The target is a bacterial 10 kDa chaperonin, a member of the GroES family of protein-folding helpers, and the binder is a 118-residue nanobody. All outcomes here are predictions drawn from modelled complexes of the two, with no structure or binding measured.

Target sequence: MFKPVNRHVLIKNRAPKNDKETPMGILLPEDFNPTEERYICSHVIDWAEDIRFKLREGSKVIVDSSMIEEITVDNATYSIIQDNYIVGII

Starting nanobody: QVQLVESGGGLVQPGGSLRLSCVDSRSTLGMNQNNWYRQAPGKERELVAALFYTGGKDYADSVKGRFTISRDNAKNTVYLQMRDLKPEDTAVYYCNLEILFSREEDPWGQGTQVTVSS

Predicted complex (target, then binder):
């Protein structure tokens, strides 16, 4: 069971995107990457005991999506973010 | 593939009770979050009850004290017990599984109609 430590918050993984859609006009360079929303609403699963604000089960948070880290351990994928990249709780 | 099938909806008089069931054909309920949503005509889908993977539960204010979410892992089934039903509970009820520990899309059931009318 993954337990976040050191001011990390465990959030729900983002769904896979149907991202390749795009360019049906395809001639765009393969390295073109439309900007994702920088700040997104994320569902909180669990959190470290030393985070600097209060969370509860079912909390939703606004996070800097560029600072979400994904790690894979034993076929489970975890999305984690440090508390300083959470800009709001809703 | 995870497939969710709801059942137990129907027509009931105000004050009555129904128990909705949601069966997961792939046996994945216990490591995820189980939710019940509802959608009345002309309204947005709203969360009614959540069963967190820790065993904690949460409910919409409009149903607290009347609805109970539960899970039977031996039967791969999540329940929504609804009591003291009111006309405003009329909606299509959907079960949903939030997949927590992989990058899969969250499956939804097709919905079961609950109608509370005299």
């Amino acid at each position: 069971m993954f337990k976040p430590v050191n001011r990390h918050v465990l959030i729900k993984n983002r769904a896979p995107k149907n991202d390749k859609e795009t360019p049906m006009g395809i001639l765009l360079p393969e390295d073109f990457n439309p900007t994702e929303e920088r700040y997104i609403c994320s569902h909180v699963i669990d959190w470290a005991e030393d985070i600097r604000f209060k969370l509860r089960e079912g909390s939703k948070v606004i996070v800097d999506s560029s600072m979400i880290e994904e790690i894979t351990v034993d076929n489970a994928t975890y999305s984690i973010i440090q508390d300083n990249y959470i800009v709001g709780i809703i | 593939q995870v497939q969710l099938v709801e059942s137990g909806g129907g027509l009931v008089q105000p004050g009555g009770s129904l128990r909705l069931s949601c069966v997961d054909s792939r046996s994945t309920l216990g490591m995820n979050q189980n939710n019940w949503y509802r959608q009345a005509p002309g309204k947005e889908r709203e969360l009614v009850a959540a069963l967190f993977y820790t065993g904690g539960k949460d409910y919409a204010d409009s149903v607290k004290g009347r609805f109970t979410i539960s899970r039977d892992n031996a039967k791969n089934t999540v329940y929504l017990q609804m009591r003291d039903l009111k006309p405003e509970d009329t909606a299509v009820y959907y079960c949903n599984l939030e997949i927590l520990f992989s990058r899969e899309e969250d499956p939804w059931g097709q919905g079961t109609q609950v109608t509370v009318s005299s």

Numbering runs sequentially along each chain, without an antibody scheme. The site on the target combines strand residues (L10, I45, D46, G58 and A76 to Y78) with loop residues (M1, F2, K12, N13, R56, E57 and N75). At the start, the binder's CDR1 touches target M1, its CDR2 lies against target I45 and R56 to G58, and its CDR3 reaches target K12, N13, E70, T77 and Y78, among others.

## Variant 1: F52L and T54R

Two CDR2 mutations, F52L and T54R, together strengthen the modelled interaction. Binder F52 rests on target E57 and G58, while the smaller L52 touches only E57. Binder T54 hydrogen-bonds to E57; R54 makes a backbone hydrogen bond there, reaches target W47 and forms a salt bridge with target D46. Arginine plausibly suits this acidic patch, despite coming near the positive target K3.

CDR3 contacts shift too: binder E98 trades a hydrogen bond to target H43 for a salt bridge with target K12, and binder F101 gains target L10. This comparison cannot divide the credit between the mutations. Both enter the current lead.

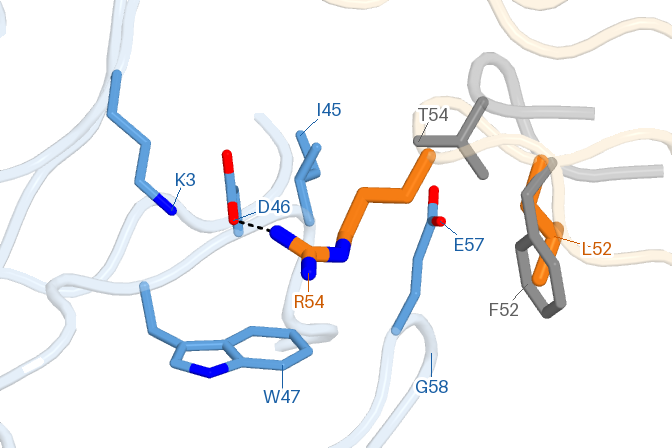
F52L and T54R near target K3, D46, W47, E57 and G58, with old side chains gray, new ones orange and target residues blue. In every panel, a dashed line is a polar contact in that particular model; the text goes by what most predictions agree on, which may be fewer bonds.

## Variant 2: F101W

F101W, in CDR3, ranks far worse than the current lead. Binder F101 sits against target L10, I45, A76 and Y78, and its backbone hydrogen-bonds to that of target T77. With tryptophan, no reliable complex emerges. The larger ring may not fit this hydrophobic patch while preserving the backbone pairing. F101 stays.

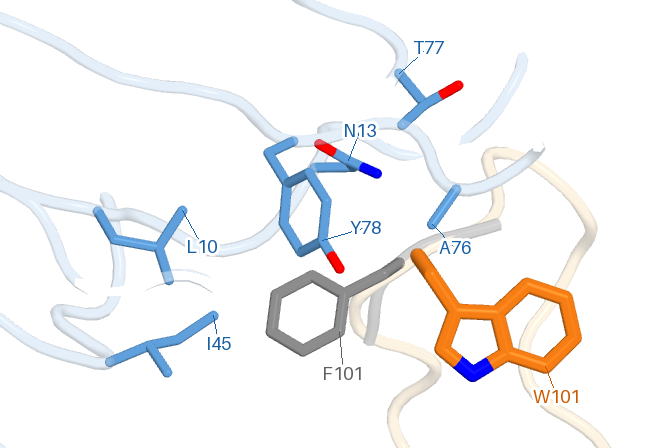
F101W among target L10, I45, A76, T77 and Y78.

## Variant 3: G56S

With G56S in CDR2, the modelled interaction gets stronger. The binder's glycine has no consistent contact with the target. Serine lies against target E57 and hydrogen-bonds to it through both side chain and backbone. A small hydroxyl group is a natural partner for glutamate, and serine may also steady the loop. S56 joins the current lead.

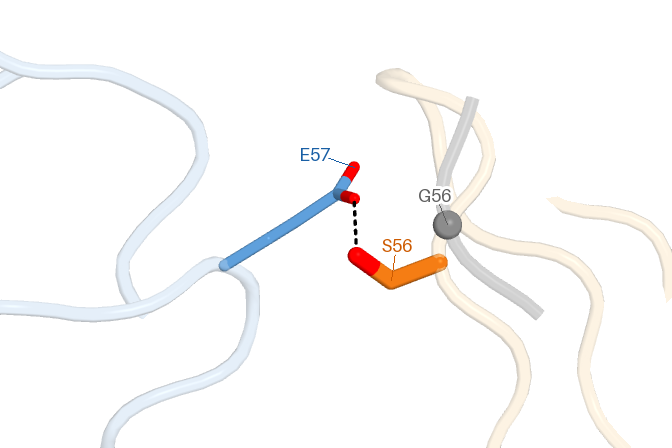
G56S beside target E57.

## Variant 4: L52A

L52A makes the design rank far worse. Binder L52 leans on target E57, whereas the alanine variant has no dependable placement on the target. A methyl group is probably too small to supply that packing or to support CDR2. Leucine is kept.

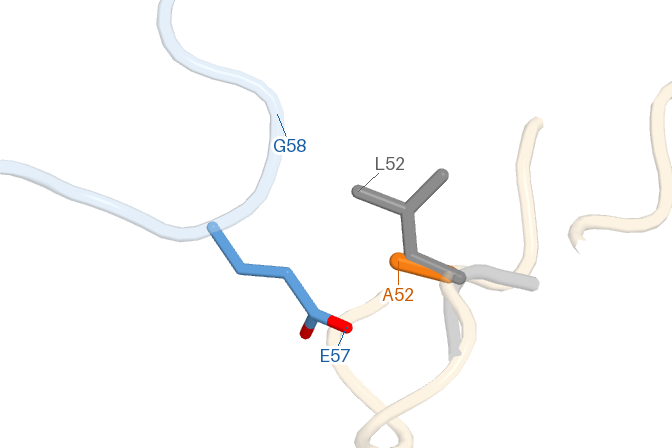
L52A next to target E57 and G58.

## Variant 5: S102T and R103P

The CDR3 pair S102T and R103P ranks better. Binder S102 has no lasting target contact, while T102 settles against target A76. Binder R103 touches target P16 and forms a salt bridge with target E70; P103 gives up both and only grazes target N75.

The contacts alone hardly explain the gain. Proline and a beta-branched threonine both restrict the backbone, so they may help hold the loop next to F101 in shape. Their separate effects are unknown, and both are carried forward.

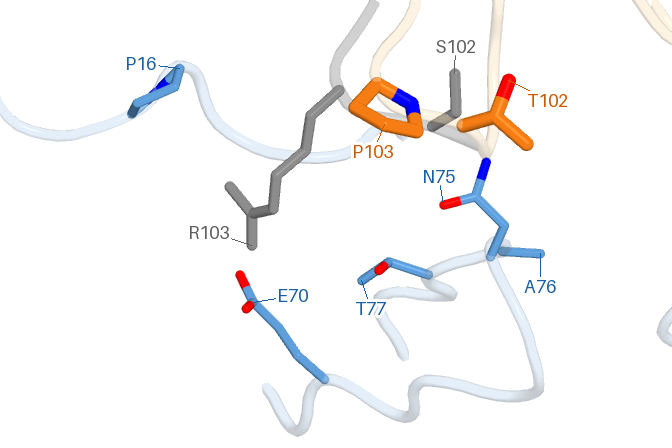
S102T and R103P with target P16, E70, N75 and A76.

## Variant 6: R54N and L100M

Combining R54N in CDR2 with L100M in CDR3 greatly weakens the modelled interaction. In the current lead, binder R54 pairs with target D46, while binder L100 lies on target K12 and makes a backbone hydrogen bond to target N13. The variant yields no trustworthy pose. Asparagine lacks arginine's charge and reach, and methionine is more flexible than leucine, so either could contribute. Neither is adopted.

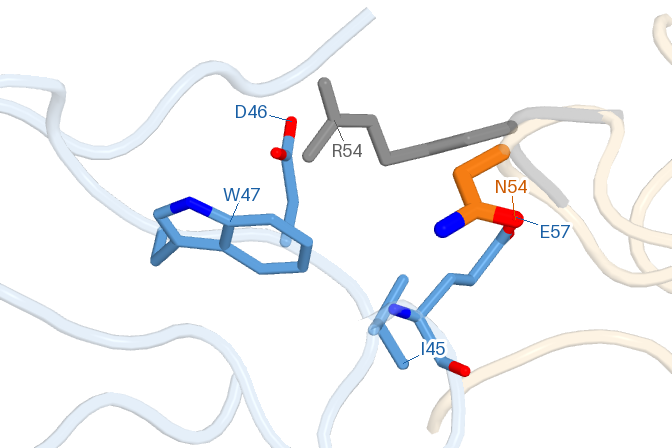
R54N near target D46, W47 and E57, with the variant laid onto the earlier design's pose.

## Variant 7: R54T

R54T alone, a return to the starting residue, ranks far worse. Binder R54 spans target D46, W47 and E57, and with threonine the complex can no longer be placed with confidence. This isolates the value of arginine, most likely through its salt bridge to D46. Threonine does allow a pose in the starting design, so the size of the penalty seems to depend on the other mutations. R54 remains.

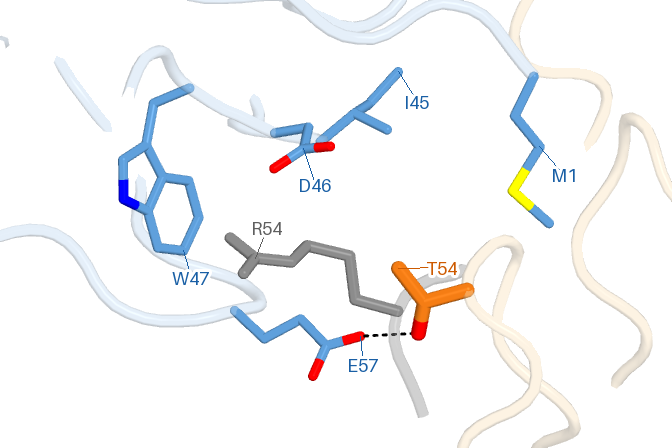
R54T facing target D46, W47 and E57.

## Variant 8: Y53V

The modelled interaction strengthens with Y53V in CDR2. Binder Y53 contacts target M1 and I45 and makes a backbone hydrogen bond to target E57. Valine keeps only the hydrogen bond, and neighbouring R54 is no longer close to target K3. Removing the ring may let CDR2 sit more comfortably and ease that repulsion, though the contacts do not establish the cause. The current lead takes on V53.

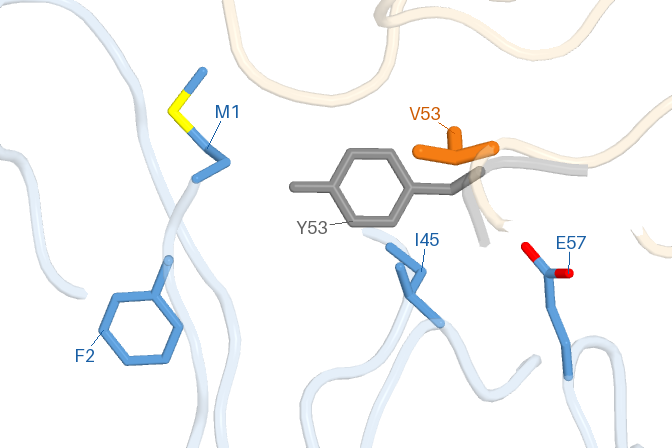
Y53V with target M1, F2, I45 and E57.

## Variant 9: L52I and T102I

L52I in CDR2 and T102I in CDR3 together rank far worse. Binder L52 rests on target E57, and binder T102 now just brushes target N75 and A76. With both isoleucines, no convincing complex forms in the model. Branching closer to the backbone could disturb position 52, or position 102 could miss its hydroxyl group; the pair does not tell these apart. Both mutations are dropped.

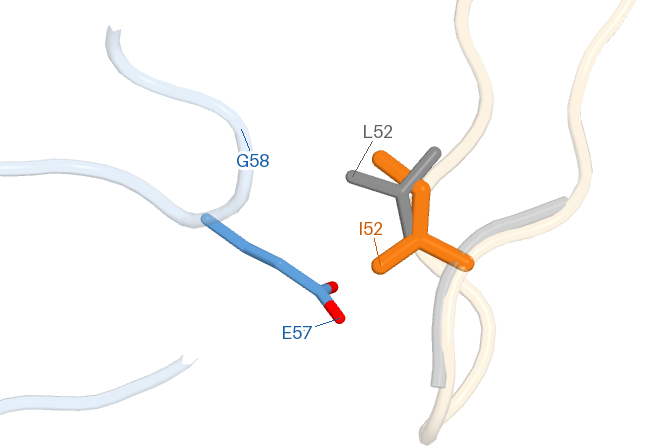
L52I by target E57 and G58, with the variant superposed on the earlier design's pose.

## Variant 10: R54N and L100D

With R54N and L100D, the modelled interaction becomes much weaker. The pose is too uncertain to assign new contacts. Asparagine cannot reproduce the salt bridge from binder R54 to target D46, and aspartate replaces the leucine that lies along target K12. An acid near lysine might look attractive, but its effect cannot be read here, since losing R54 may be enough to explain the drop. The current lead is unchanged.

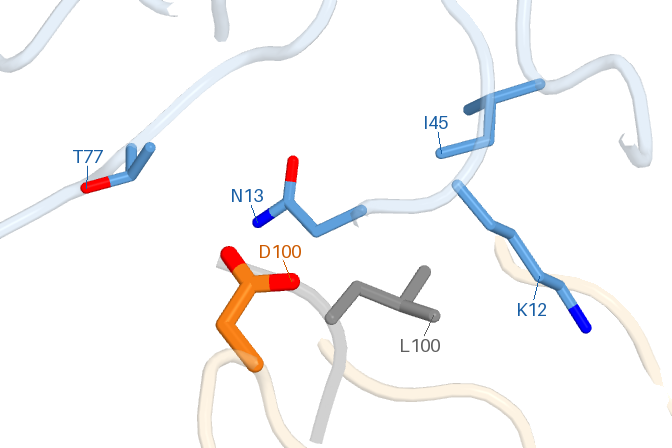
L100D near target K12, N13, I45 and T77, with the variant placed on the earlier design's pose.

## Variant 11: L52Y

L52Y ranks worse. Tyrosine keeps leucine's contact with target E57 and adds target G58. Meanwhile, target M1 loses binder M31 in CDR1 and touches binder V53 instead. The ring appears to shift how the loops sit, at a cost that its extra contact does not repay. L52 is retained.

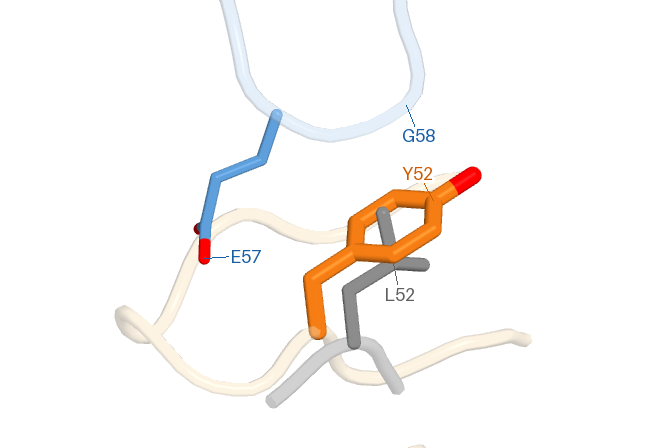
L52Y against target E57 and G58.

## Variant 12: V53Y and E98D

V53Y in CDR2 with E98D in CDR3 leaves the modelled interaction far weaker. Tyrosine regains target M1 and I45, and binder R54 again approaches target K3. D98 keeps the salt bridge to target K12, but that lysine loses its hydrogen bond from binder Q33 and its packing with binder L100.

Tyrosine is already known to rank below valine. The shorter acid may add to the loss by drawing K12 away from its other partners, although it is not tested alone. V53 and E98 stay.

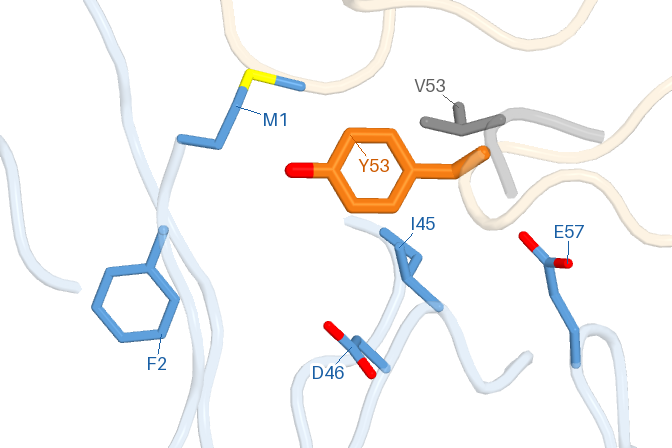
V53Y alongside target M1, I45, D46 and E57.

## Variant 13: F101H

The design ranks far worse with F101H. The binder's phenylalanine fits against target L10, I45, A76 and Y78, while histidine gives no credible pose. A smaller, polar ring is probably a poor match for this nonpolar surface. As with tryptophan, being aromatic is not enough, and F101 is kept.

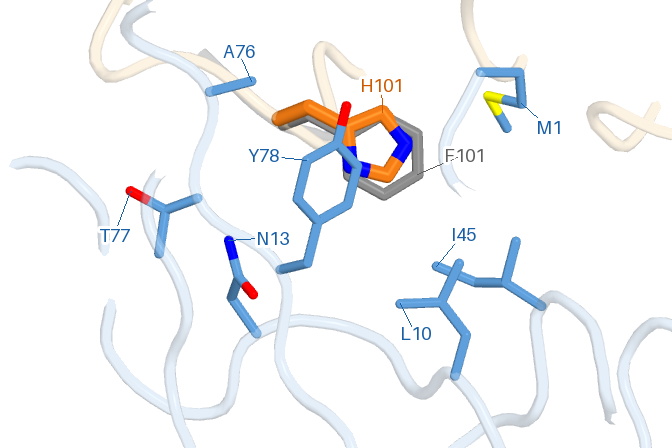
F101H amid target L10, I45, A76, T77 and Y78.

## Variant 14: F101P

F101P also sharply weakens the modelled interaction. No well-defined complex is found. Proline removes the aromatic ring that covers the target's hydrophobic patch, and its rigid backbone, with no amide hydrogen, may prevent pairing with target T77. The current lead keeps phenylalanine.

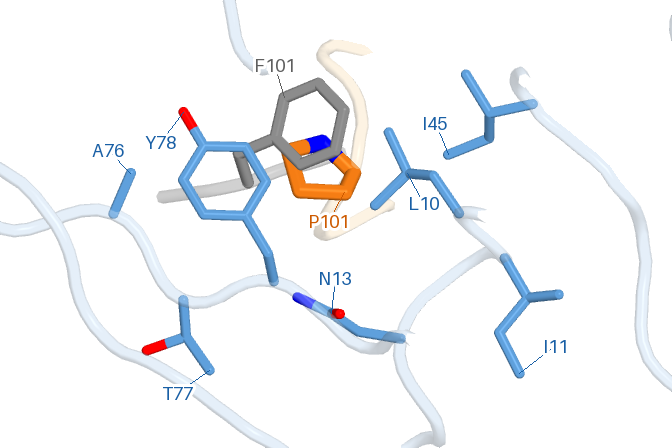
F101P with target L10, I45, A76, T77 and Y78.

## Variant 15: E98M

E98M ranks far below the current lead. Methionine still touches target K12 but cannot form glutamate's salt bridge, and the hydrogen bond from binder Q33 to K12 disappears too. Binder R54 also moves near target K3. Together with the aspartate variant, this suggests that position 98 needs both negative charge and enough length to hold K12 among its partners. E98 remains.

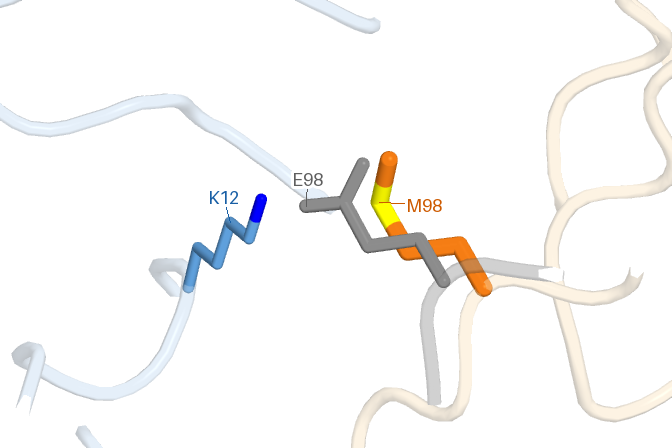
E98M beside target K12.

## Variant 16: L52F

Restoring the starting phenylalanine with L52F weakens the modelled interaction. Like tyrosine, it touches target E57 and G58, and target M1 passes from binder M31 to binder V53. Binder L100 gains target I45, while binder R54 nears target K3. Both rings thus rank below leucine, which points to bulk as the problem more than tyrosine's hydroxyl group. Leucine stays.

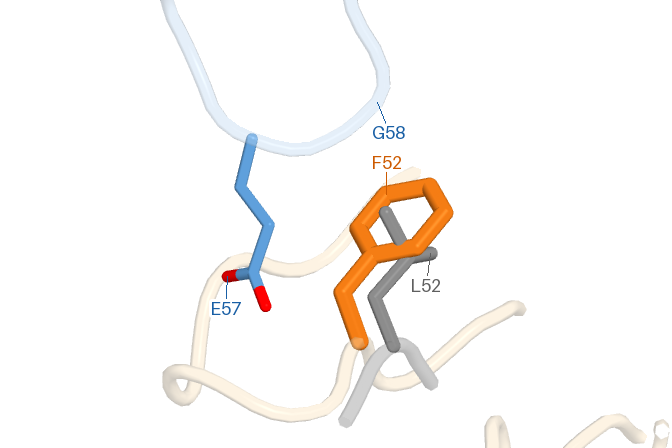
L52F next to target E57 and G58.

## Variant 17: S56G and P103R

Two reversions, S56G and P103R, rank far worse together. Binder G56 keeps a backbone hydrogen bond to target E57 but loses serine's side-chain bond and packing. Binder R103 only skims target P16 and does not recover its salt bridge to target E70. The loss agrees with serine's earlier benefit, and a looser CDR3 may contribute, but the shares are unresolved. S56 and P103 are retained.

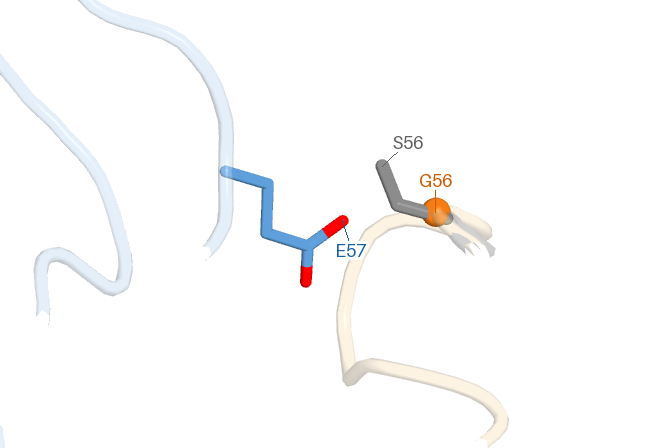
S56G by target E57.

## Variant 18: D58E

With D58E in CDR2, the modelled interaction is essentially unchanged. Binder D58 forms a salt bridge with target R56, whereas E58 loses it and makes only glancing contact with target E57 and G58. That bridge therefore seems dispensable. Binder V53 touches target M1 and binder R54 approaches target K3 here too, so these shifts alone are unlikely to explain the earlier losses. D58 stays.

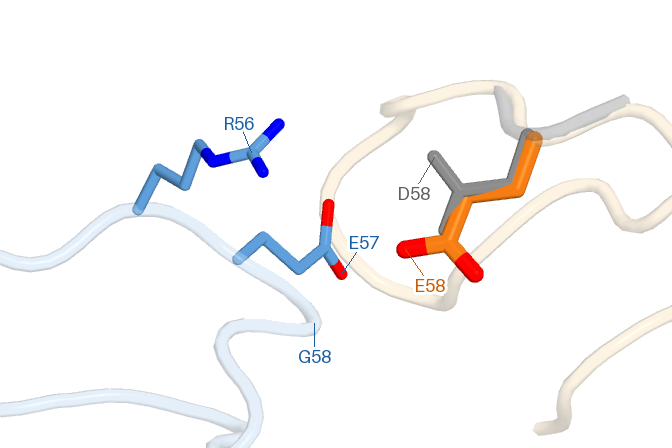
D58E near target R56, E57 and G58.

## The resulting design

The best design overall is variant 8, which carries F52L, Y53V, T54R, G56S, S102T and R103P. It ranks far better than the starting nanobody, and its predicted interface is moderately confident.

Final sequence: QVQLVESGGGLVQPGGSLRLSCVDSRSTLGMNQNNWYRQAPGKERELVAALLVRGSKDYADSVKGRFTISRDNAKNTVYLQMRDLKPEDTAVYYCNLEILFTPEEDPWGQGTQVTVSS

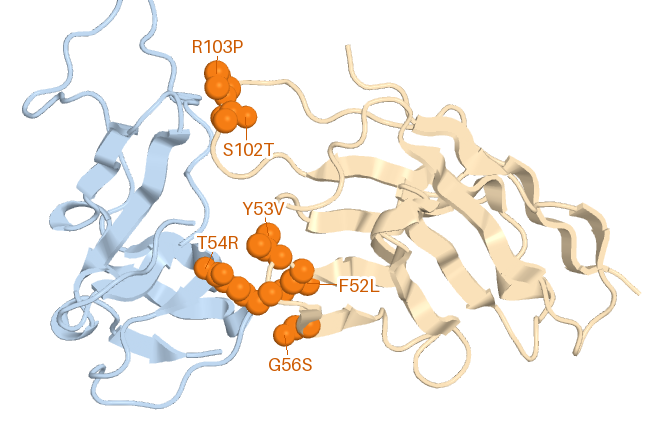
The whole final complex, with the target pale blue, the binder pale orange and side chains that differ from the start as orange spheres.

## What this target wants from a binder

At target D46 and E57, the predictions favor a CDR2 with a long, positive arginine at binder position 54 and a small hydrogen-bonding serine at 56. Binder residues 53 to 56 all make backbone hydrogen bonds with E57. Medium-sized aliphatic side chains do best beside them: leucine at 52 and valine at 53.

For the hydrophobic patch of target L10, I45, A76 and Y78, the predictions favor phenylalanine at binder position 101, its backbone paired with target T77. Target K12 is best served by glutamate at binder position 98, with Q33 and L100 alongside. Threonine and proline at 102 and 103 are favored as a pair despite little direct contact, and position 58 accepts either acid.

The models argue against alanine or an aromatic ring at 52, tyrosine at 53, a short neutral residue at 54, methionine at 98, and tryptophan, histidine or proline at 101. Isoleucine at 52 or 102, aspartate at 98 and replacements for L100 lose only in combinations, so the case against each is less certain.